The target is a bacterial YdhG-like domain-containing protein.

Target sequence: MAKTDFKSVDEYQDTFQGEKKERLQAIRQTIREAAPDAEEVISYQIPAYKHFGFLIYYSAAKNHISLSYPYSAALLAEFKTELSKYKMSKSALQLPDKEPLPLDLIKRIVQYRMKENELAAASKPSKK

Starting minibinder: SELEEARYRLRLAERNARNPEKRHLIISNLYELIEDLEDSEDPEAQEVVRQMRRIVRAIKRAQ

Predicted complex (target, then binder):
């Protein structure tokens, strides 16, 4: 049975080899640089990032890596042209293994998400 | 295998479905797996898809 009890993103990534591992490492580095204040965790046995709530997740699939969040309509509109090149499965932006990683797009999405969470945290105390 | 991984994820989703912090993770993961498996003619894959859809619906109702 494959390892199913990851304690860290390092452990998750160590189950991959070759180009897949290199792509996961590049995505991890890009997220950490774009979101230096975000907490890196394992949640639901998937690498995840937190900054005033969940920020973004990524996971490896058979032929792609997913960069996932229930992205807002505003975010999808902001990046519409660039996102049109990729398949979006509801909440998962699918980055095919056979195509170059769009690291600049990933960075800008993460930066946008950081601001969304910060704004939401600043504006919500009056609702409760 | 792909089916074995999907079954593992289904069990994990069931165990975590009531955790508000993990709902978005679970929904995102299950939608991808449903998409991977929904066109399979394997009856076991079809059953897993049905169970995943049930969990997604349950999570959405609880919100």
């Amino acid at each position: 049975m494959a390892k199913t009890d990851f304690k860290s993103v390092d452990e998750y990534q160590d189950t991959f080899q070759g180009e897949k591992k290199e792509r996961l490492q590049a995505i991890r580095q890009t997220i950490r640089e774009a979101a230096p204040d975000a907490e890196e965790v394992i949640s639901y046995q998937i690498p995840a990032y937190k900054h005033f709530g969940f920020l973004i997740y990524y996971s490896a699939a058979k032929n792609h890596i997913s960069l996932s969040y229930p992205y807002s309509a505003a975010l999808l509109a902001e990046f519409k042209t660039e996102l049109s090149k990729y398949k979006m499965s509801k909440s998962a932006l699918q980055l095919p293994d056979k195509e170059p990683l769009p690291l600049d797009l990933i960075k800008r999405i993460v930066q946008y998400r950081m601001k969304e969470n910060e704004l939401a945290a600043a504006s919500k105390p009056s609702k409760k | 295998s792909e089916l074995e991984e999907a079954r593992y994820r289904l069990r994990l989703a069931e165990r975590n479905a009531r955790n508000p912090e993990k709902r978005h993770l679970i929904i995102s993961n299950l939608y991808e797996l449903i998409e991977d498996l929904e066109d399979s003619e394997d009856p076991e894959a079809q059953e897993v898809v049905r169970q995943m859809r049930r969990i997604v619906r349950a999570i959405k109702r609880a919100q």

All structures and binding effects described here are computed by a model rather than measured.

Q: What does R9H+N29F do to the binder?

A: The variant is predicted to bind worse. Binder R9, on helix 1, hydrogen-bonds to the backbone of target Y44 and Q45, while binder N29, on helix 2, bonds to that same tyrosine. Disturbing these bonds could explain the drop, but the model cannot place the variant reliably.

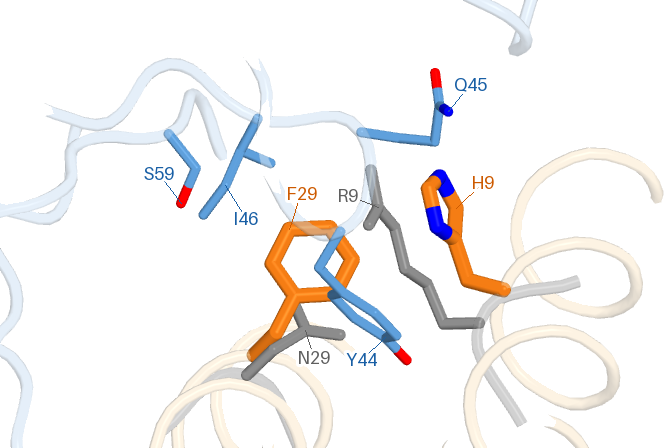
R9H+N29F near target Y44, Q45 and I46, with old side chains gray, new ones orange and target residues blue. The close-ups each come from a single predicted structure, whose polar contacts are dashed; some don't hold up in repeat predictions, and the text doesn't count them.

Q: How does S28T+K60E fare?

A: It scores above the start and becomes the parent sequence. Binder S28 only grazes the target, whereas threonine, with its extra methyl group, rests against target A92. On helix 3, E60 replaces an unengaged lysine and forms a salt bridge with target K90. Either swap, or both, may be responsible.

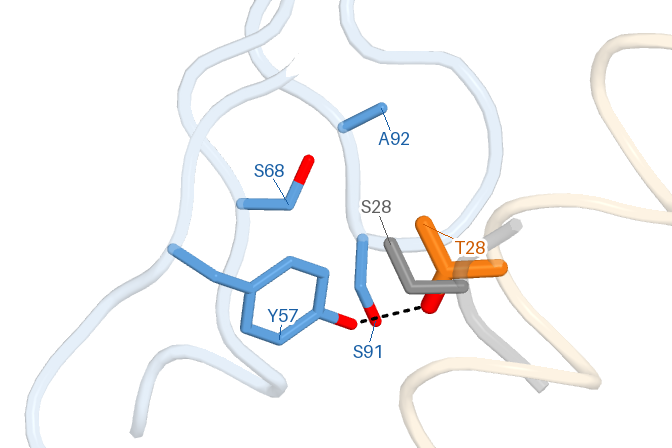
S28T beside target S68, S91 and A92.

Q: What about K22L+E32D?

A: The predicted effect is positive, and both swaps are kept. Binder K22 makes little contact, but leucine finds a hydrophobic partner in target F54. The shorter D32 retains hydrogen bonds to target H64 and S66, gives up the one to Q94, and leans on target A61 instead of A92. The two contributions cannot be separated here.

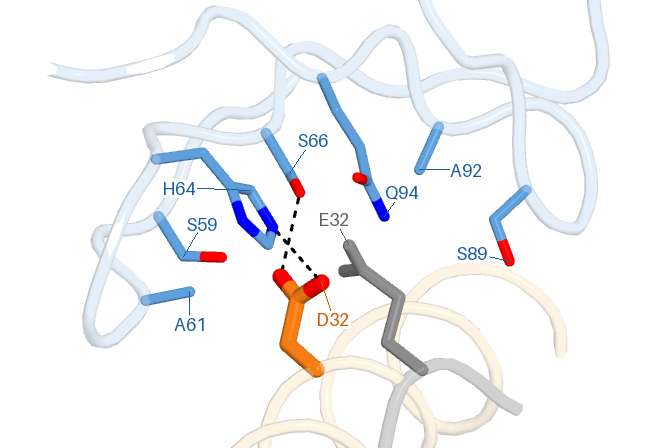
E32D among target A61, H64, S66 and Q94.

Q: How does L12F+I27M compare with the parent sequence?

A: It scores below it. Binder L12 touches target Y44 and Q45, but the larger phenylalanine reaches only Y44. Methionine loses the contact that binder I27 makes with target K90. Staying hydrophobic is apparently not enough when the shape changes.

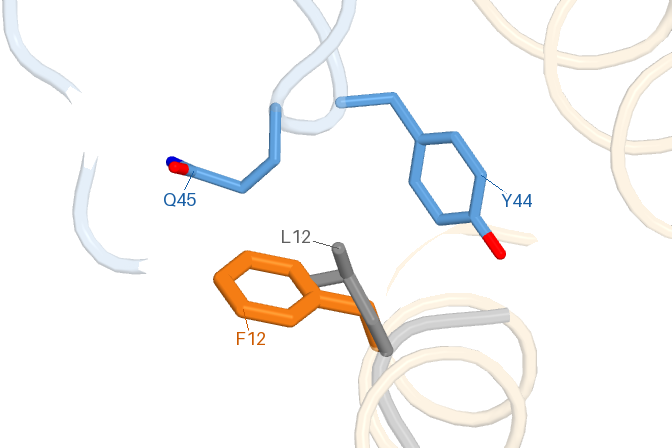
L12F beside target Y44 and Q45.

Q: What happens with E5F+Y8L+A13D?

A: The calculation strongly disfavors it. Binder F5 finds no lasting partner, L8 loses the tyrosine's hydrogen bond to the backbone of target T4, and D13 hardly meets target Y44, where alanine sat. Binder R9 also loses its bonds to target Y44 and Q45, suggesting that helix 1 has loosened its hold on this loop.

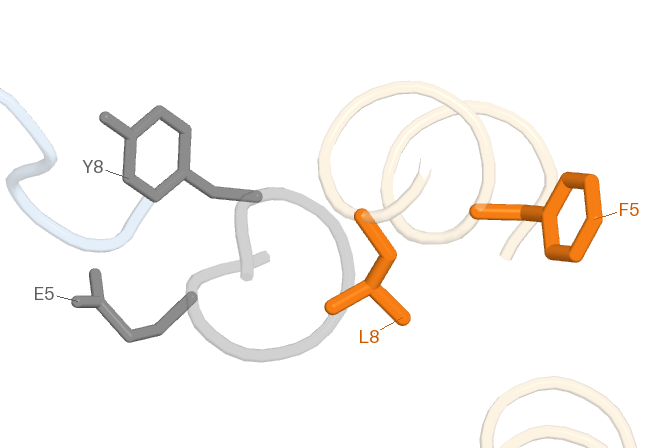
Y8L and E5F, with the old binder laid onto the new pose and no target residue close enough to draw.

Q: And Y8R+I26D?

A: This variant is predicted to bind much worse, and its placement is uncertain. In the parent sequence, Y8 contacts target T4 and I26 lies against target Y44. Putting a charge in place of a hydrophobic group beside that ring is plausibly costly, though Y8R may contribute too.

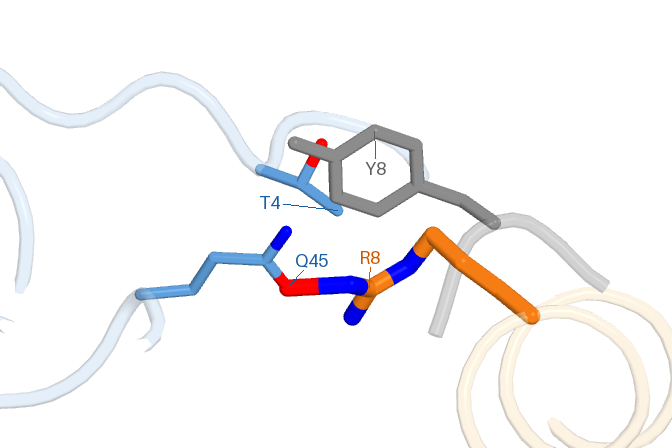
Y8R near target T4 and Q45.

Q: What is the effect of L12V+I27Q+N29M?

A: The predicted effect is strongly negative. The smaller V12 no longer reaches target Q45, and Q27 lets go of target K90, while M29 keeps the asparagine's contacts with target Y44 and I46. Binder H24 and T28 also lose contacts, so the damage seems to spread beyond the swaps.

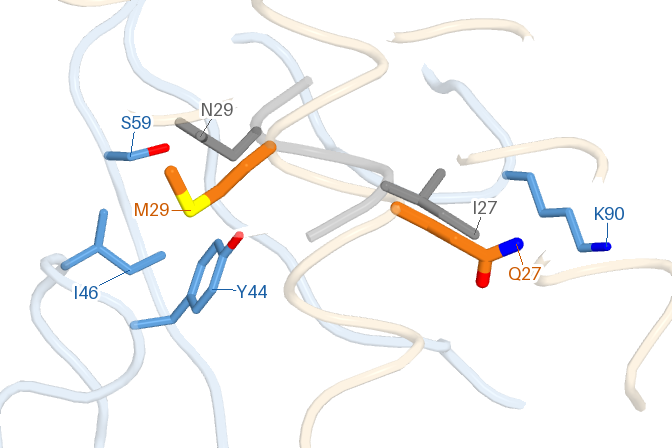
N29M and I27Q with target Y44, I46 and K90.

Q: Where does H24I+L30I land?

A: It scores far below the parent sequence. Binder H24 nestles against target S68, Y69, P70 and S91, and hydrogen-bonds to target Y57 and the K90 backbone. An isoleucine side chain cannot make those bonds and touches only P70. Binder position 30 is marginal before and after, making the histidine's loss the likelier cause.

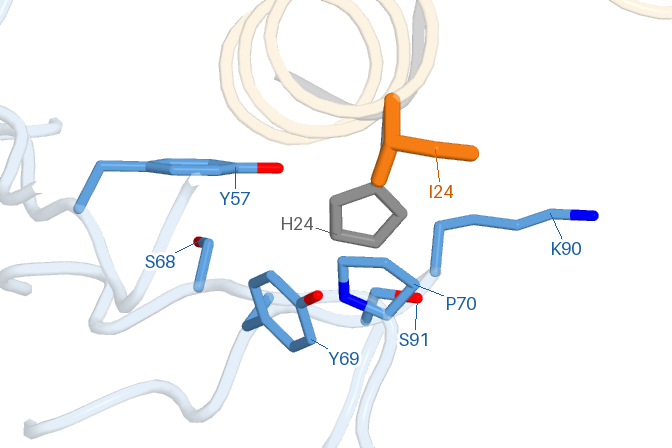
H24I among target Y57, S68, P70 and K90.

Q: What comes of T28L+E60K?

A: It is disfavored by the calculation. Returning to lysine removes the salt bridge with target K90. The bulkier L28 trades target K90 and A92 for Y69 and S91, and may crowd binder H24, which loses its contacts with target S68 and Y69.

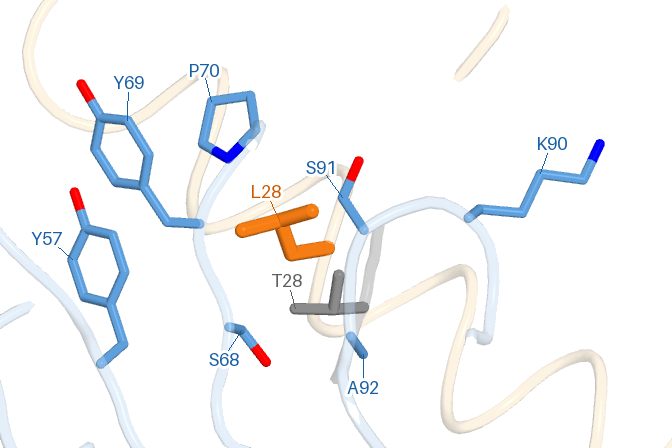
T28L near target S68, Y69, S91 and A92.

Q: How does L22K+N29E+E35M turn out?

A: Predicted binding is much worse. Binder K22 loses the leucine's contact with target F54. M35 lies along target K87, M88 and S89, but cannot keep the glutamate's salt bridge to K87 or its hydrogen bond to target Q94. Binder E29 gains a bond to target S59, which apparently does not compensate.

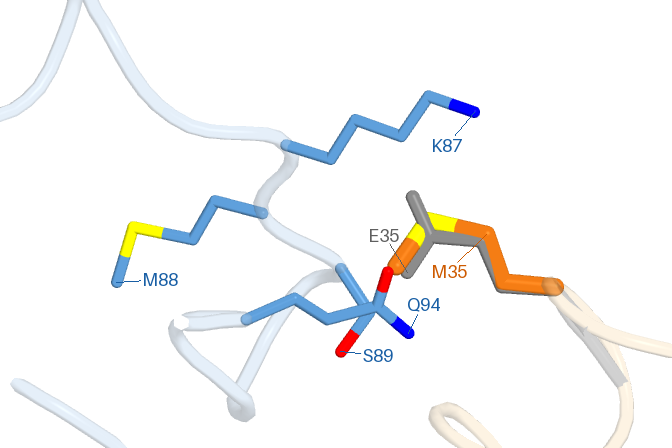
E35M with target K87, M88, S89 and Q94, the old binder laid onto the new pose.

Q: What does the calculation make of I27K+Y31F+E60R?

A: The predicted effect is negative. All three original side chains contact target K90. Binder F31 still does, but K27 disengages, and R60 puts a positive charge near the lysine where a salt bridge used to be. Repulsion is a reasonable explanation, alongside the contacts that binder H24 loses.

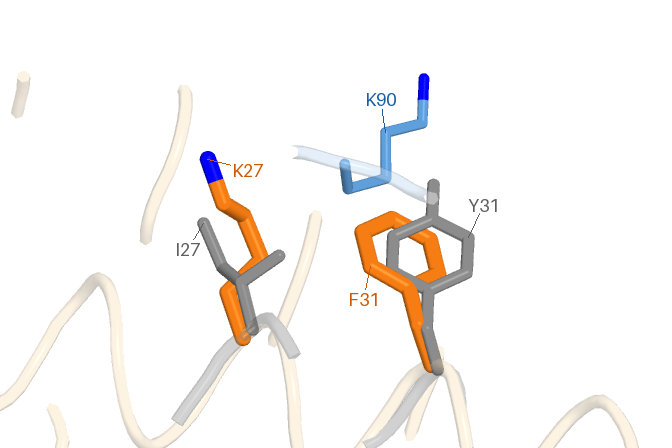
Y31F and I27K around target K90.

Q: What about A13L+D36Y?

A: It scores far below the parent sequence, with no trustworthy bound structure. Binder A13 sits against target Y44, and binder D36 hydrogen-bonds to the backbone of target K62. Both replacements are larger and may not fit, although there are no reliable contacts to confirm this.

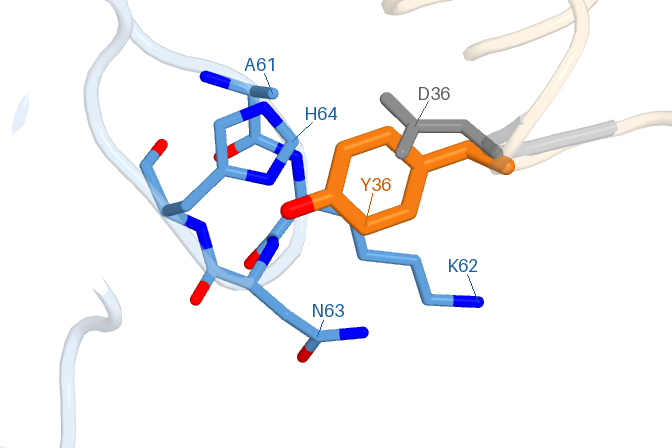
D36Y near target A61, K62 and H64, with the variant laid onto the earlier design's pose.

Q: How does A13M+D32P fare?

A: This pair is strongly disfavored, and the model again cannot settle on a placement. Proline cannot reproduce the hydrogen bonds from binder D32 to target H64 and S66, and it tends to disrupt helices. Methionine also adds bulk where alanine meets target Y44, so either swap could be at fault.

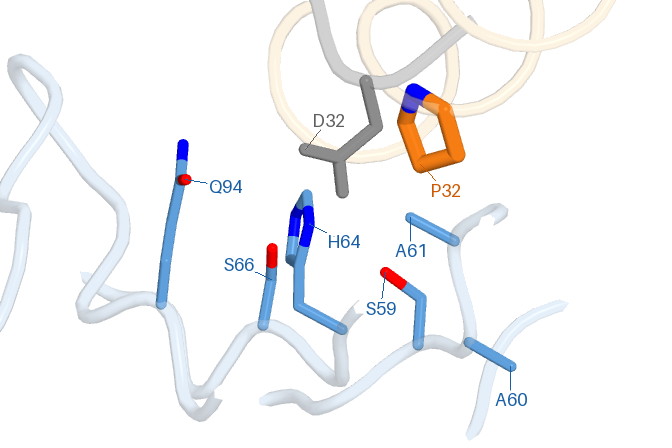
D32P near target A61, H64 and S66.

Q: What happens with R9I+D32H?

A: The variant is predicted to bind far worse. Binder I9 keeps its own backbone bond to target Y44 but loses the arginine's bonds to the backbone of target Y44 and Q45. Binder H32 bonds to target S59 and S66, leaving H64 behind. Both changes alter polar contacts that probably help position the helices.

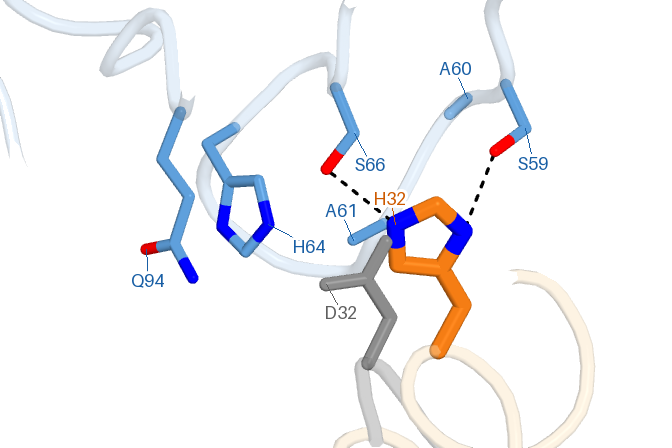
D32H among target S59, A61, H64 and S66.

Q: How does L25F+Y31E+D36G compare?

A: The calculation favors it, and all three swaps join the parent sequence. F25 keeps the leucine's contacts with target S43, Y44, I46 and Y57 and adds A48 and F54, although binder L22 loses touch with F54. The ring plausibly fills this largely hydrophobic patch better. Binder E31 stays against target K90, now with a complementary charge, and G36 bonds to target K62 through its own backbone. No single swap can be credited.

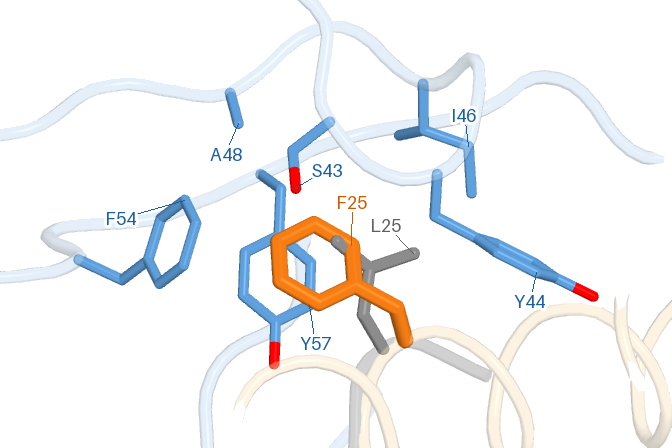
L25F against target Y44, I46, A48, F54 and Y57.

Q: What does E5Q+R9Y do?

A: Its predicted effect is strongly negative. Binder Q5 picks up a contact with target T4, but Y9 keeps only the bond to the backbone of target Y44 and loses Q45. The binder shifts, and its E2 loses a salt bridge to target K62. Tyrosine seems a poor substitute for arginine's long reach and multiple hydrogen-bond donors.

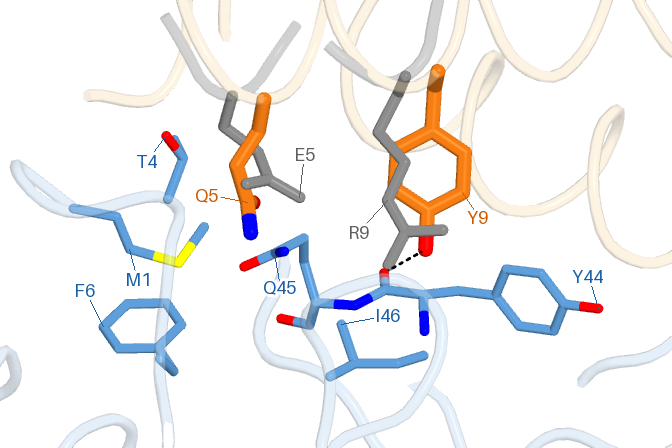
R9Y and E5Q near target T4, Y44 and Q45, with the old binder laid onto the new pose.

The best design carries K22L+L25F+S28T+Y31E+E32D+D36G+K60E. It is predicted to bind far better than the start, with a confidently modelled interface.

Final sequence: SELEEARYRLRLAERNARNPELRHFIITNLEDLIEGLEDSEDPEAQEVVRQMRRIVRAIERAQ

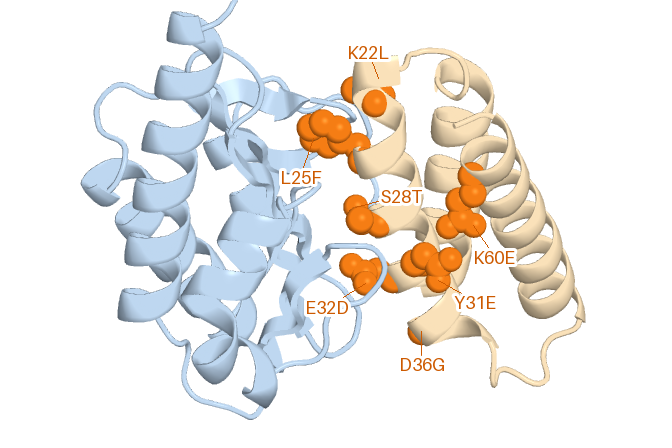
The final complex, with the target pale blue, the binder pale orange and side chains that differ from the start as orange spheres.

What the predictions favor for this target is a helix 2 that combines hydrophobic contact with well-placed hydrogen bonds, though every variant mixes swaps, so individual preferences are inferences. Binder F25 covers the patch around target I46, F54 and Y57, with isoleucines at binder positions 26 and 27 against target Y44 and K90. Binder H24 bonds to target Y57 and the K90 backbone, a compact T28 meets target A92, and a short, acidic D32 bonds to target H64 and S66.

On helix 1, the predictions favor R9, L12 and a small A13 against the target's Y44 and Q45 loop. They also favor glutamates facing the target's lysines: binder E2 at K62, E35 at K87, and E31 and E60 at K90.

The changes to avoid, as far as these predictions go, are replacing binder R9 or H24, adding bulk or charge at position 13, and putting a charge at 26 or a proline at 32. Positive side chains near target K90 are likewise disfavored.